# Minibinder design against an Actinomycetes glyoxalase

Target, glyoxalase from Actinomycetes: MSESDSNIVEVVARVYVEDLNAALPLYQQLSGGGDPHRFGFRDIQLAKIGSFLLIQGADEEVRSHTATIAVRDISLVEAAISEAGGALLEGPTPGPNGPRLIARHPDGNIIEYIQRSNLERS

Starting minibinder: SPLEGFIMVKDEDGNEFLALYDEKRKKYALFFPENLFLFDVYADPEDVIPLSPEEAEEFRKKYLQ

Folding the sequences together gives this model.
């Protein structure tokens, strides 16, 4: 198997919840019992555990995003979305790891793509 | 530089972020320093305060090295 065969580095499922603390135990169990990494701002509270990102307090726009996908080369995503008849709803714009964008796939799903970069740890 | 245009800020509770101004929304896009990959949080400019030079140096040592 070759790392050059896949553009996808990580897929993060977004899980929108009303009560983060009540929801967490299931996702901890599904992820093998690890501790979540929690962070937040004002009314928005988040927990990342394994491939899950639990989000409490998300507004309608944020709730429409079903996944965040880290990729090696975001230009390949741009090209594929365009060729398939999707649309870029946002970006590409700068992010701390590299460019990021939000795309609507032709099937209506809305996905955030982020290029992963390791510039700070050369 | 991948961090060109970013500033370091804190909220009223002392939580620290990298921030990039989003002209479309007229808000700062916030990036959580422990996981700069994940964000979907926007703050009104009055809800965040730029870190002092001393605070910014501590932030860089903790998160950006």
């Amino acid at each position: 198997m070759s790392e050059s065969d896949s553009n996808i580095v990580e897929v993060v499922a977004r899980v929108y919840v009303e009560d983060l603390n009540a929801a967490l135990p299931l996702y901890q169990q599904l992820s093998g019992g690890g501790d979540p990494h929690r962070f937040g701002f004002r009314d928005i509270q988040l927990a990342k555990i394994g491939s899950f990102l639990l989000i409490q307090g998300a507004d309608e726009e944020v709730r429409s995003h079903t996944a965040t996908i880290a990729v090696r080369d975001i230009s390949l995503v741009e090209a594929a979305i365009s060729e398939a008849g999707g649309a870029l709803l946002e970006g590409p714009t700068p992010g701390p790891n590299g460019p990021r964008l939000i795309a609507r796939h032709p099937d209506g799903n809305i996905i955030e793509y982020i290029q992963r970069s390791n510039l700070e740890r050369s | 530089s991948p961090l060109e245009g970013f500033i370091m800020v804190k909220d009223e509770d002392g939580n620290e972020f990298l921030a990039l101004y989003d002209e479309k929304r007229k808000k700062y896009a916030l990036f959580f320093p422990e996981n700069l990959f994940l964000f979907d949080v926007y703050a009104d400019p009055e809800d965040v305060i730029p870190l002092s030079p001393e605070e910014a140096e501590e932030f860089r040592k903790k998160y950006l090295q």

All structures and binding effects below were computed, not measured, and may be mistaken.

(1) F37Y added a hydroxyl to a binder loop residue that lay against target V12, T68 and I114. The variant was predicted to bind about as well as the starting design, which remained the parent sequence. The tyrosine hydrogen-bonded to target E10 and R116 and touched K48, I114 and R116, apparently an even trade of nonpolar contact for polar contact.

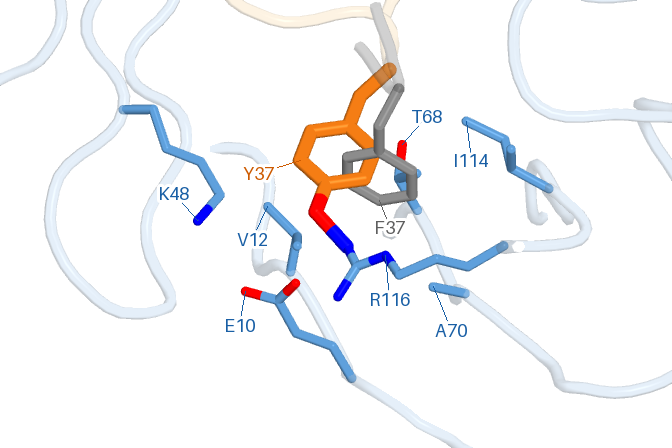
F37Y near target E10, V12, I114 and R116, with the old side chain gray, the new one orange and target residues blue. Throughout, dashed lines are the polar contacts of just the one model drawn; the text counts only contacts that most of the models share.

(2) L30K put a charge in the binder's third strand, where leucine rested on target F41. This swap was predicted to destabilize the complex greatly and was dropped. No reliable pose emerged, but lysine was probably a poor substitute for leucine against an aromatic ring.

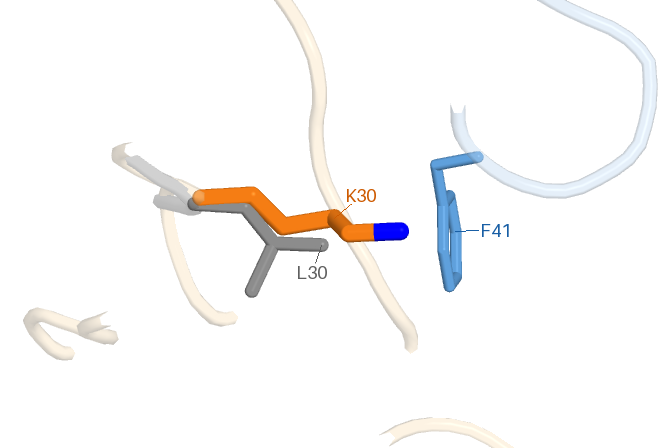
L30K beside target F41, with the variant overlaid on the parent's pose.

(3) L38H, D40P and A43T came together. Binder L38 had touched target L53 and T68, and binder A43 target F41. Binder D40 had formed a salt bridge with target R14 and a hydrogen bond with H65, but sat near the like-charged E112. Predicted binding hardly changed, so the parent sequence stayed. The histidine met target F39, the proline target R100 and the threonine target F41, while binder L36 gained a backbone hydrogen bond to target N97. Gains and losses may have cancelled.

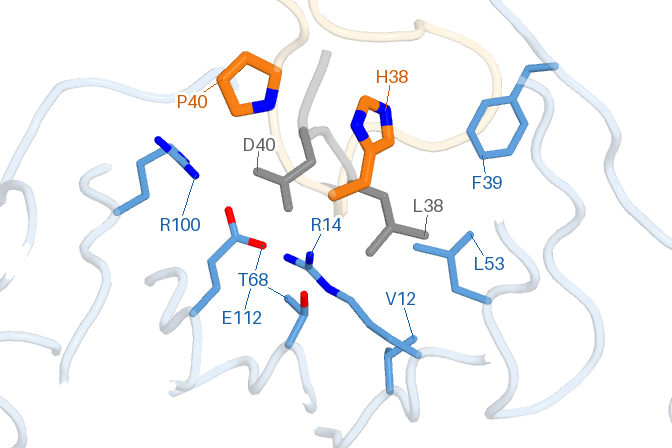
L38H and D40P among target R14, F39, L53, T68, R100 and E112.

(4) P2A, L20R and A43L changed a binder proline that grazed target G95 and P96, a leucine on target P94 and an alanine on target F41. By the model, this variant was far less likely to bind, and it was set aside. It could not be placed confidently. Arginine may have suited the nonpolar proline surface poorly, though its effect was not isolated.

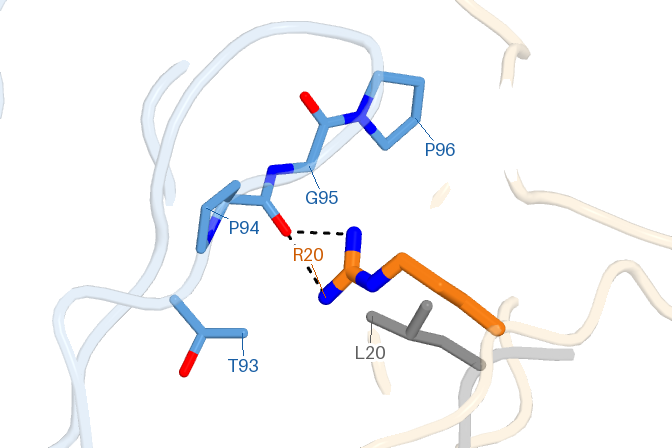
L20R beside target T93, P94, G95 and P96.

(5) F31M, F32I and L38R replaced binder residues lying, respectively, on target G95 and P96, on target F39, G40 and L46, and on target L53 and T68. The variant was predicted to bind worse and was not kept. The pose shifted, leaving methionine on target P96, isoleucine on target F39 and arginine at target R100. The smaller replacements probably covered less surface than the phenylalanine rings had.

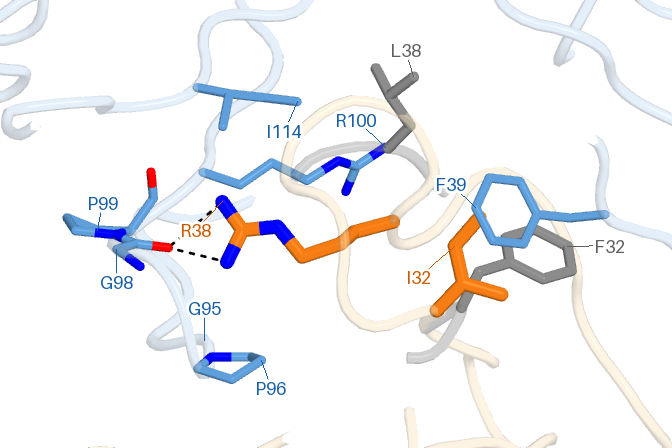
L38R and F32I near target F39, P96 and R100, with the old binder overlaid on the new pose.

(6) F6S, E34Y and F37L altered the binder's loops. F6 had covered target G95 and P96, E34 target H37, and F37 target V12, T68 and I114. A weaker binder was expected, and the parent sequence stood. The binding geometry was uncertain, so the loss of the phenylalanine rings was only a possible cause.

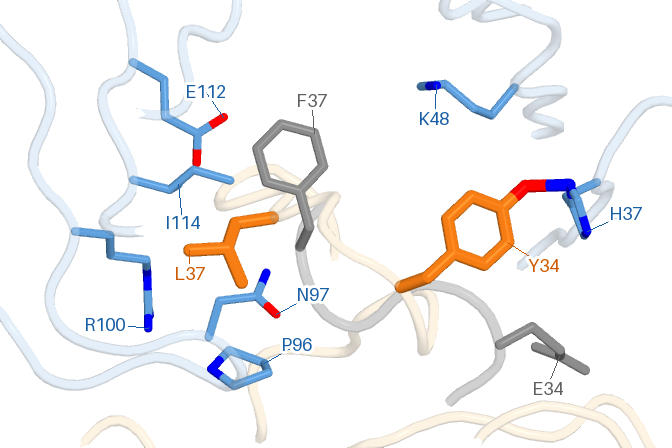
F37L and E34Y near target H37, K48, P96 and I114.

(7) F17W, R25E and Q65S were combined. Binder F17 had leaned on target F41, R25 had formed salt bridges with target E61 and E90, and Q65 had brushed target R121. The variant was predicted to bind much more weakly and was discarded. No dependable pose was found. Placing glutamate near the target's glutamates plausibly caused repulsion, and the bulkier tryptophan may also have fitted badly.

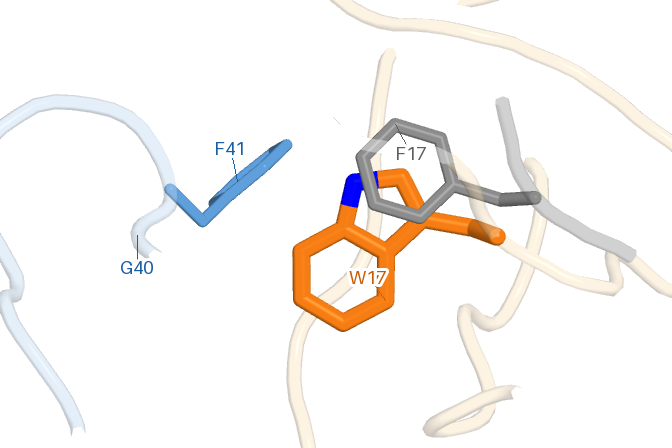
F17W beside target G40 and F41.

(8) A29L, L36P and D40S changed a binder alanine with no steady partner, a leucine on target P96, and the aspartate by target R14, H65 and E112. This variant was predicted to bind more tightly and became the parent sequence. Binder P36 made a backbone hydrogen bond to target N97, L29 grazed target R100, and S40 grazed target R100 and E112. Binder F32 also reached target F41, and binder E34 and N35 reached target F39, although binder K24 lost its salt bridge to target E90. A stiffer loop and less repulsion from target E112 could both have helped.

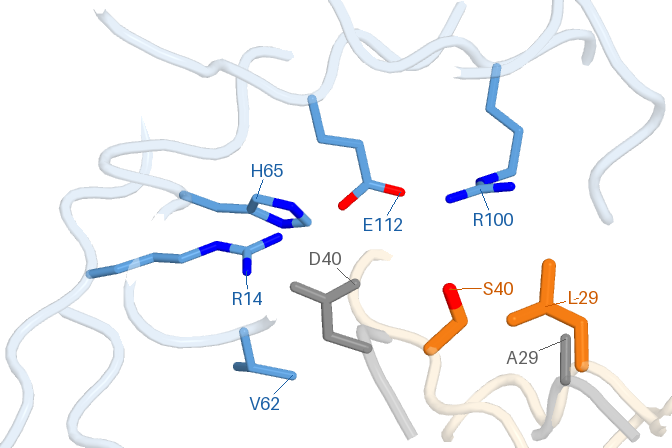
D40S and A29L near target R14, H65, R100 and E112.

(9) L29G, F37M and D47E followed. In the new parent, binder L29 grazed target R100, F37 lay on target P96 with a backbone hydrogen bond to N97, and D47 paired with target R42. Predicted binding was far worse, and the swaps were dropped. The glutamate kept the salt bridge, but methionine only skimmed target N97 and I114, and glycine had no lasting contact. Losing the ring and loosening the third strand with glycine were both plausible causes.

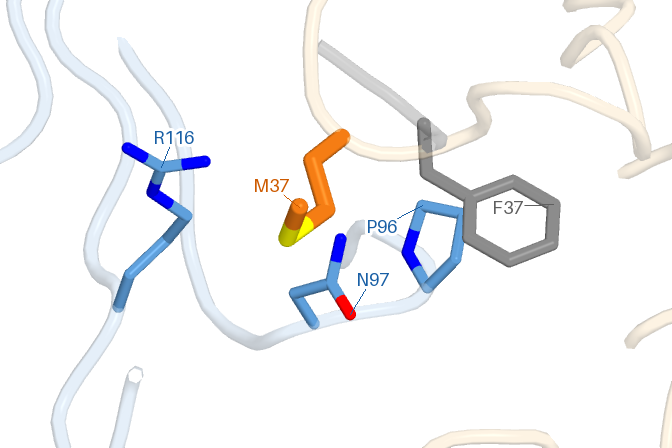
F37M near target P96, N97 and R116.

(10) F6Q, F17M and R25E replaced the binder's ring over target P94, G95 and P96, its ring on target F41, and its salt-bridge partner for target E90. The variant was expected to be a much weaker binder and was not adopted. Methionine still met target F41, but glutamine scarcely reached target P96 and glutamate had no stable partner. The backbone hydrogen bonds to target N97 also disappeared. Reduced cover of the prolines and the charge reversal probably both contributed.

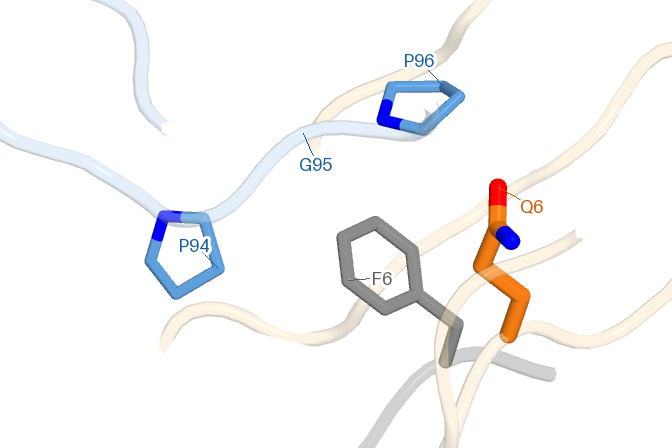
F6Q beside target P94, G95 and P96.

(11) F6R, F32L and L38F were made together. Binder F6 had covered target P94 through P96, F32 had spanned target F39, G40, F41 and L46, and L38 had only glancing contacts, including target T68 and I114. The model made this variant far less likely to bind, leaving the parent sequence in place. Without a trustworthy pose the cause was unclear, though removing the broadly contacting phenylalanines seemed a likely factor.

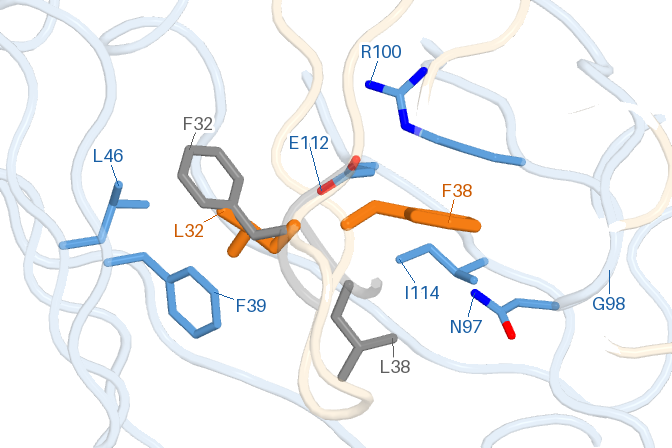
L38F and F32L near target F39, L46, N97 and I114.

(12) L3G, N35R and Y42F changed a binder leucine on target P96, an asparagine against target F39 and K48, and a tyrosine hydrogen-bonded to target E90. The swaps were predicted to destabilize the complex and were left behind. Neither glycine nor arginine held a contact, and phenylalanine only brushed target F41. The missing hydroxyl may have mattered, and target K48 may have repelled the arginine.

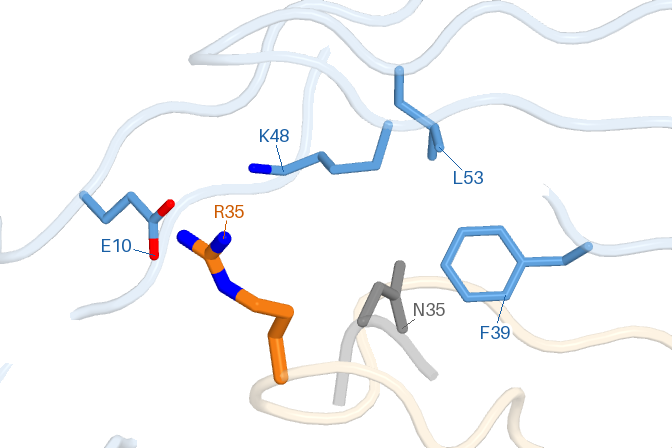
N35R near target E10, F39, K48 and L53.

(13) L18E, N35Q and Y42T were tried next. Binder L18 had sat on target P96, N35 on target F39 and K48, and Y42 had bonded to target E90. The variant was predicted to bind far worse and was dropped. Glutamate stayed on target P96, glutamine lay against target H37 and F39, and threonine just reached target F41. A charge against proline and the lost tyrosine hydrogen bond were likely costs.

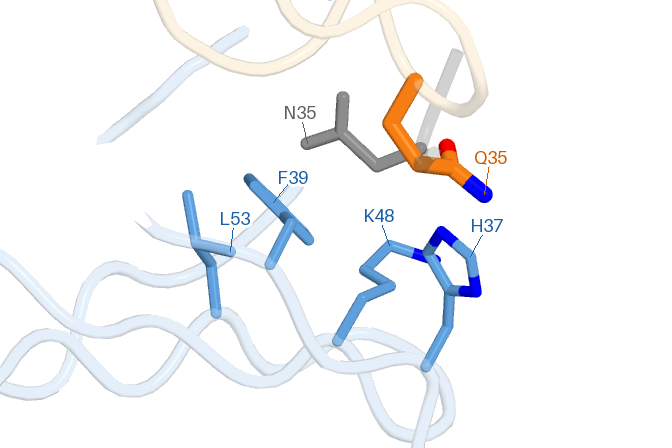
N35Q near target H37, F39, K48 and L53.

(14) N35V alone replaced the binder asparagine lying against target F39 and K48. It was predicted to stabilize the complex and was carried into the parent sequence. Valine kept the same partners, probably offering a better nonpolar match to the ring and to the lysine's hydrocarbon stem. Binder L38 gained a backbone hydrogen bond to target T68, R25 a salt bridge with target E61, and D47 contact with target F41. Binder F37 lost its backbone bond to target N97.

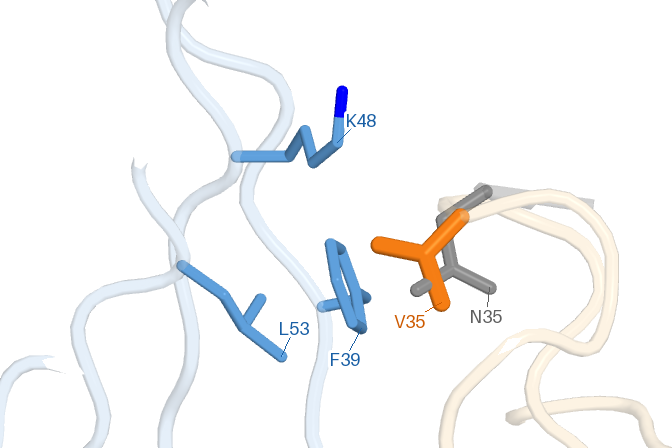
N35V beside target F39, K48 and L53.

(15) L29A, V35D and F37Y changed the binder leucine near target R100, the valine on target F39 and K48, and the phenylalanine on target P96. A much weaker binder was expected, so the parent sequence stayed. Alanine had no steady contact, aspartate kept only target F39, and tyrosine moved to target I114. Backbone hydrogen bonds to target N97 and T68 were lost. Charge at position 35 was a reasonable suspect, although F37Y had been neutral only in an earlier parent.

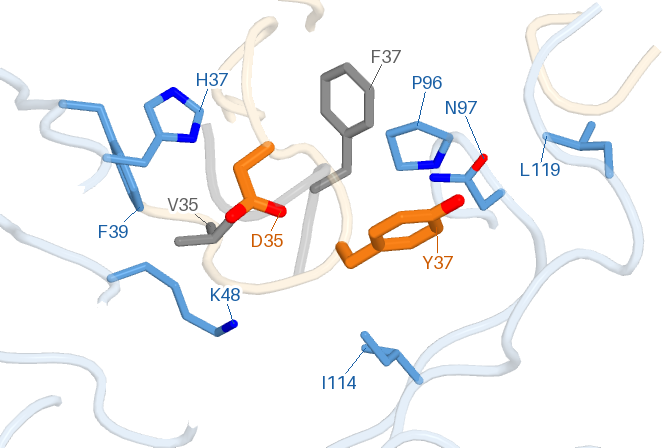
F37Y and V35D near target F39, K48, P96, N97 and I114.

(16) F6L, L29D and F32I replaced the binder's ring over target P94 through P96, its leucine near target R100, and its ring across target F39 through F41 and L46. This variant was much less likely to bind, by the model, and was discarded. Its placement was unresolved. Branched side chains may have been poor stand-ins for flat rings, and aspartate may have disturbed the strand.

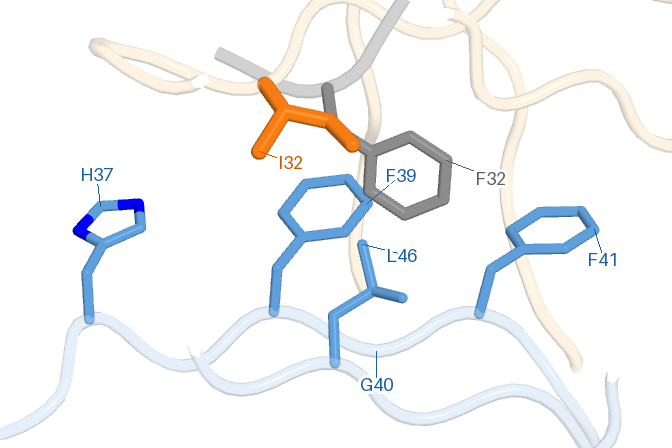
F32I near target F39, G40, F41 and L46.

(17) D22N, D47L and S52T came together. Binder D22 and S52 had no persistent contacts, while D47 touched target F41 and formed a salt bridge with target R42. The variant was predicted to bind better and became the parent sequence. Leucine lay against target F41 and R42, the other swapped residues still lacked steady partners, and binder Y42 settled against target E90. Nonpolar packing may have outweighed the salt bridge, but no swap could be credited separately.

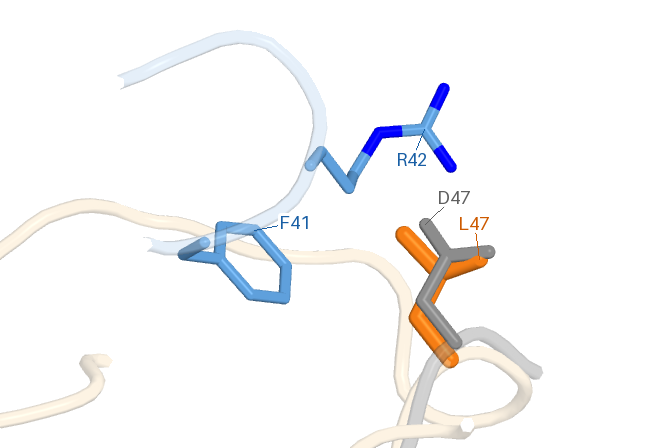
D47L beside target F41 and R42.

(18) E34F replaced a binder loop glutamate resting on target H37 and F39. The variant was predicted to bind more weakly and was not kept. Phenylalanine touched the same residues, so the contacts did not explain the difference.

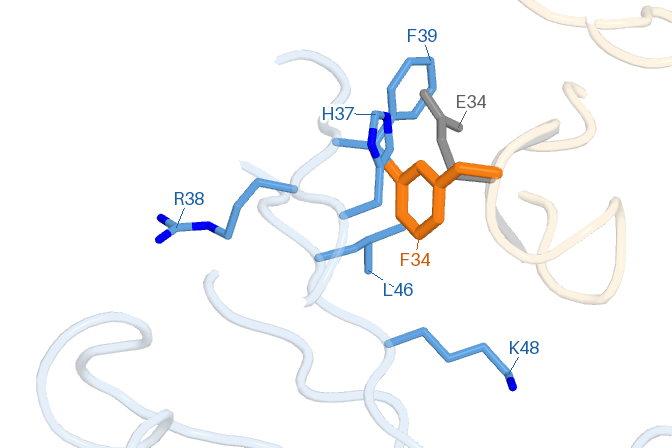
E34F near target H37, F39 and K48.

The best design was variant 17, which carried D22N, A29L, N35V, L36P, D40S, D47L and S52T. It was predicted to bind far better than the starting design, and its interface was modelled with confidence.

Final minibinder: SPLEGFIMVKDEDGNEFLALYNEKRKKYLLFFPEVPFLFSVYADPELVIPLTPEEAEEFRKKYLQ

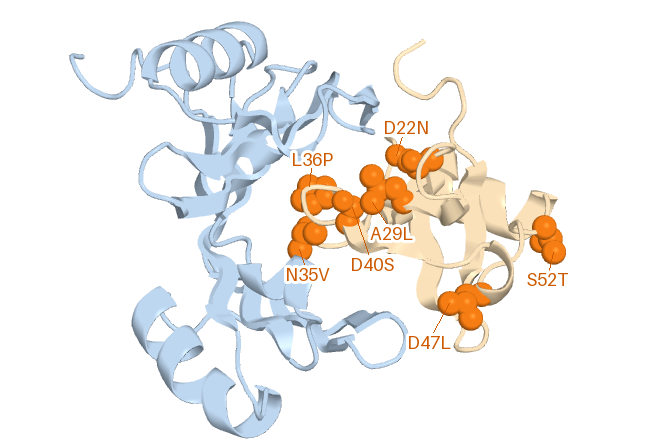
The final complex, with the target pale blue, the binder pale orange and side chains that differ from the start as orange spheres.

The predictions favored nonpolar cover for the target's P94–P96 and F39–R42 stretches. Binder L3, F6, L18, L20, F31 and F37 covered the first, while F17, L30, F32, V35, V41, A43 and L47 gathered around the second. Valine at binder position 35 and leucine over lysine at 30 had direct support from single swaps. Phenylalanine at 6 and 32 and leucine at 29 also seemed preferred, since every variant replacing them fared worse, though always alongside other swaps. Binder F39, never swapped, ended against target R14, L46, L53, I55 and V62.

The favored polar contacts were backbone hydrogen bonds from binder P36 and F37 to target N97 and from binder L38 to target T68. Binder R25 paired with target E61 and E90, and binder Y42 offered its hydroxyl to target E90. Acidic side chains at binder positions 40 and 47 were dispensable despite their salt bridges. The predictions argued against lysine at binder position 30 and an aromatic ring at 34. Less directly, they disfavored charges at 18, 20 and 35, glutamate at 25, and loss of the tyrosine at 42.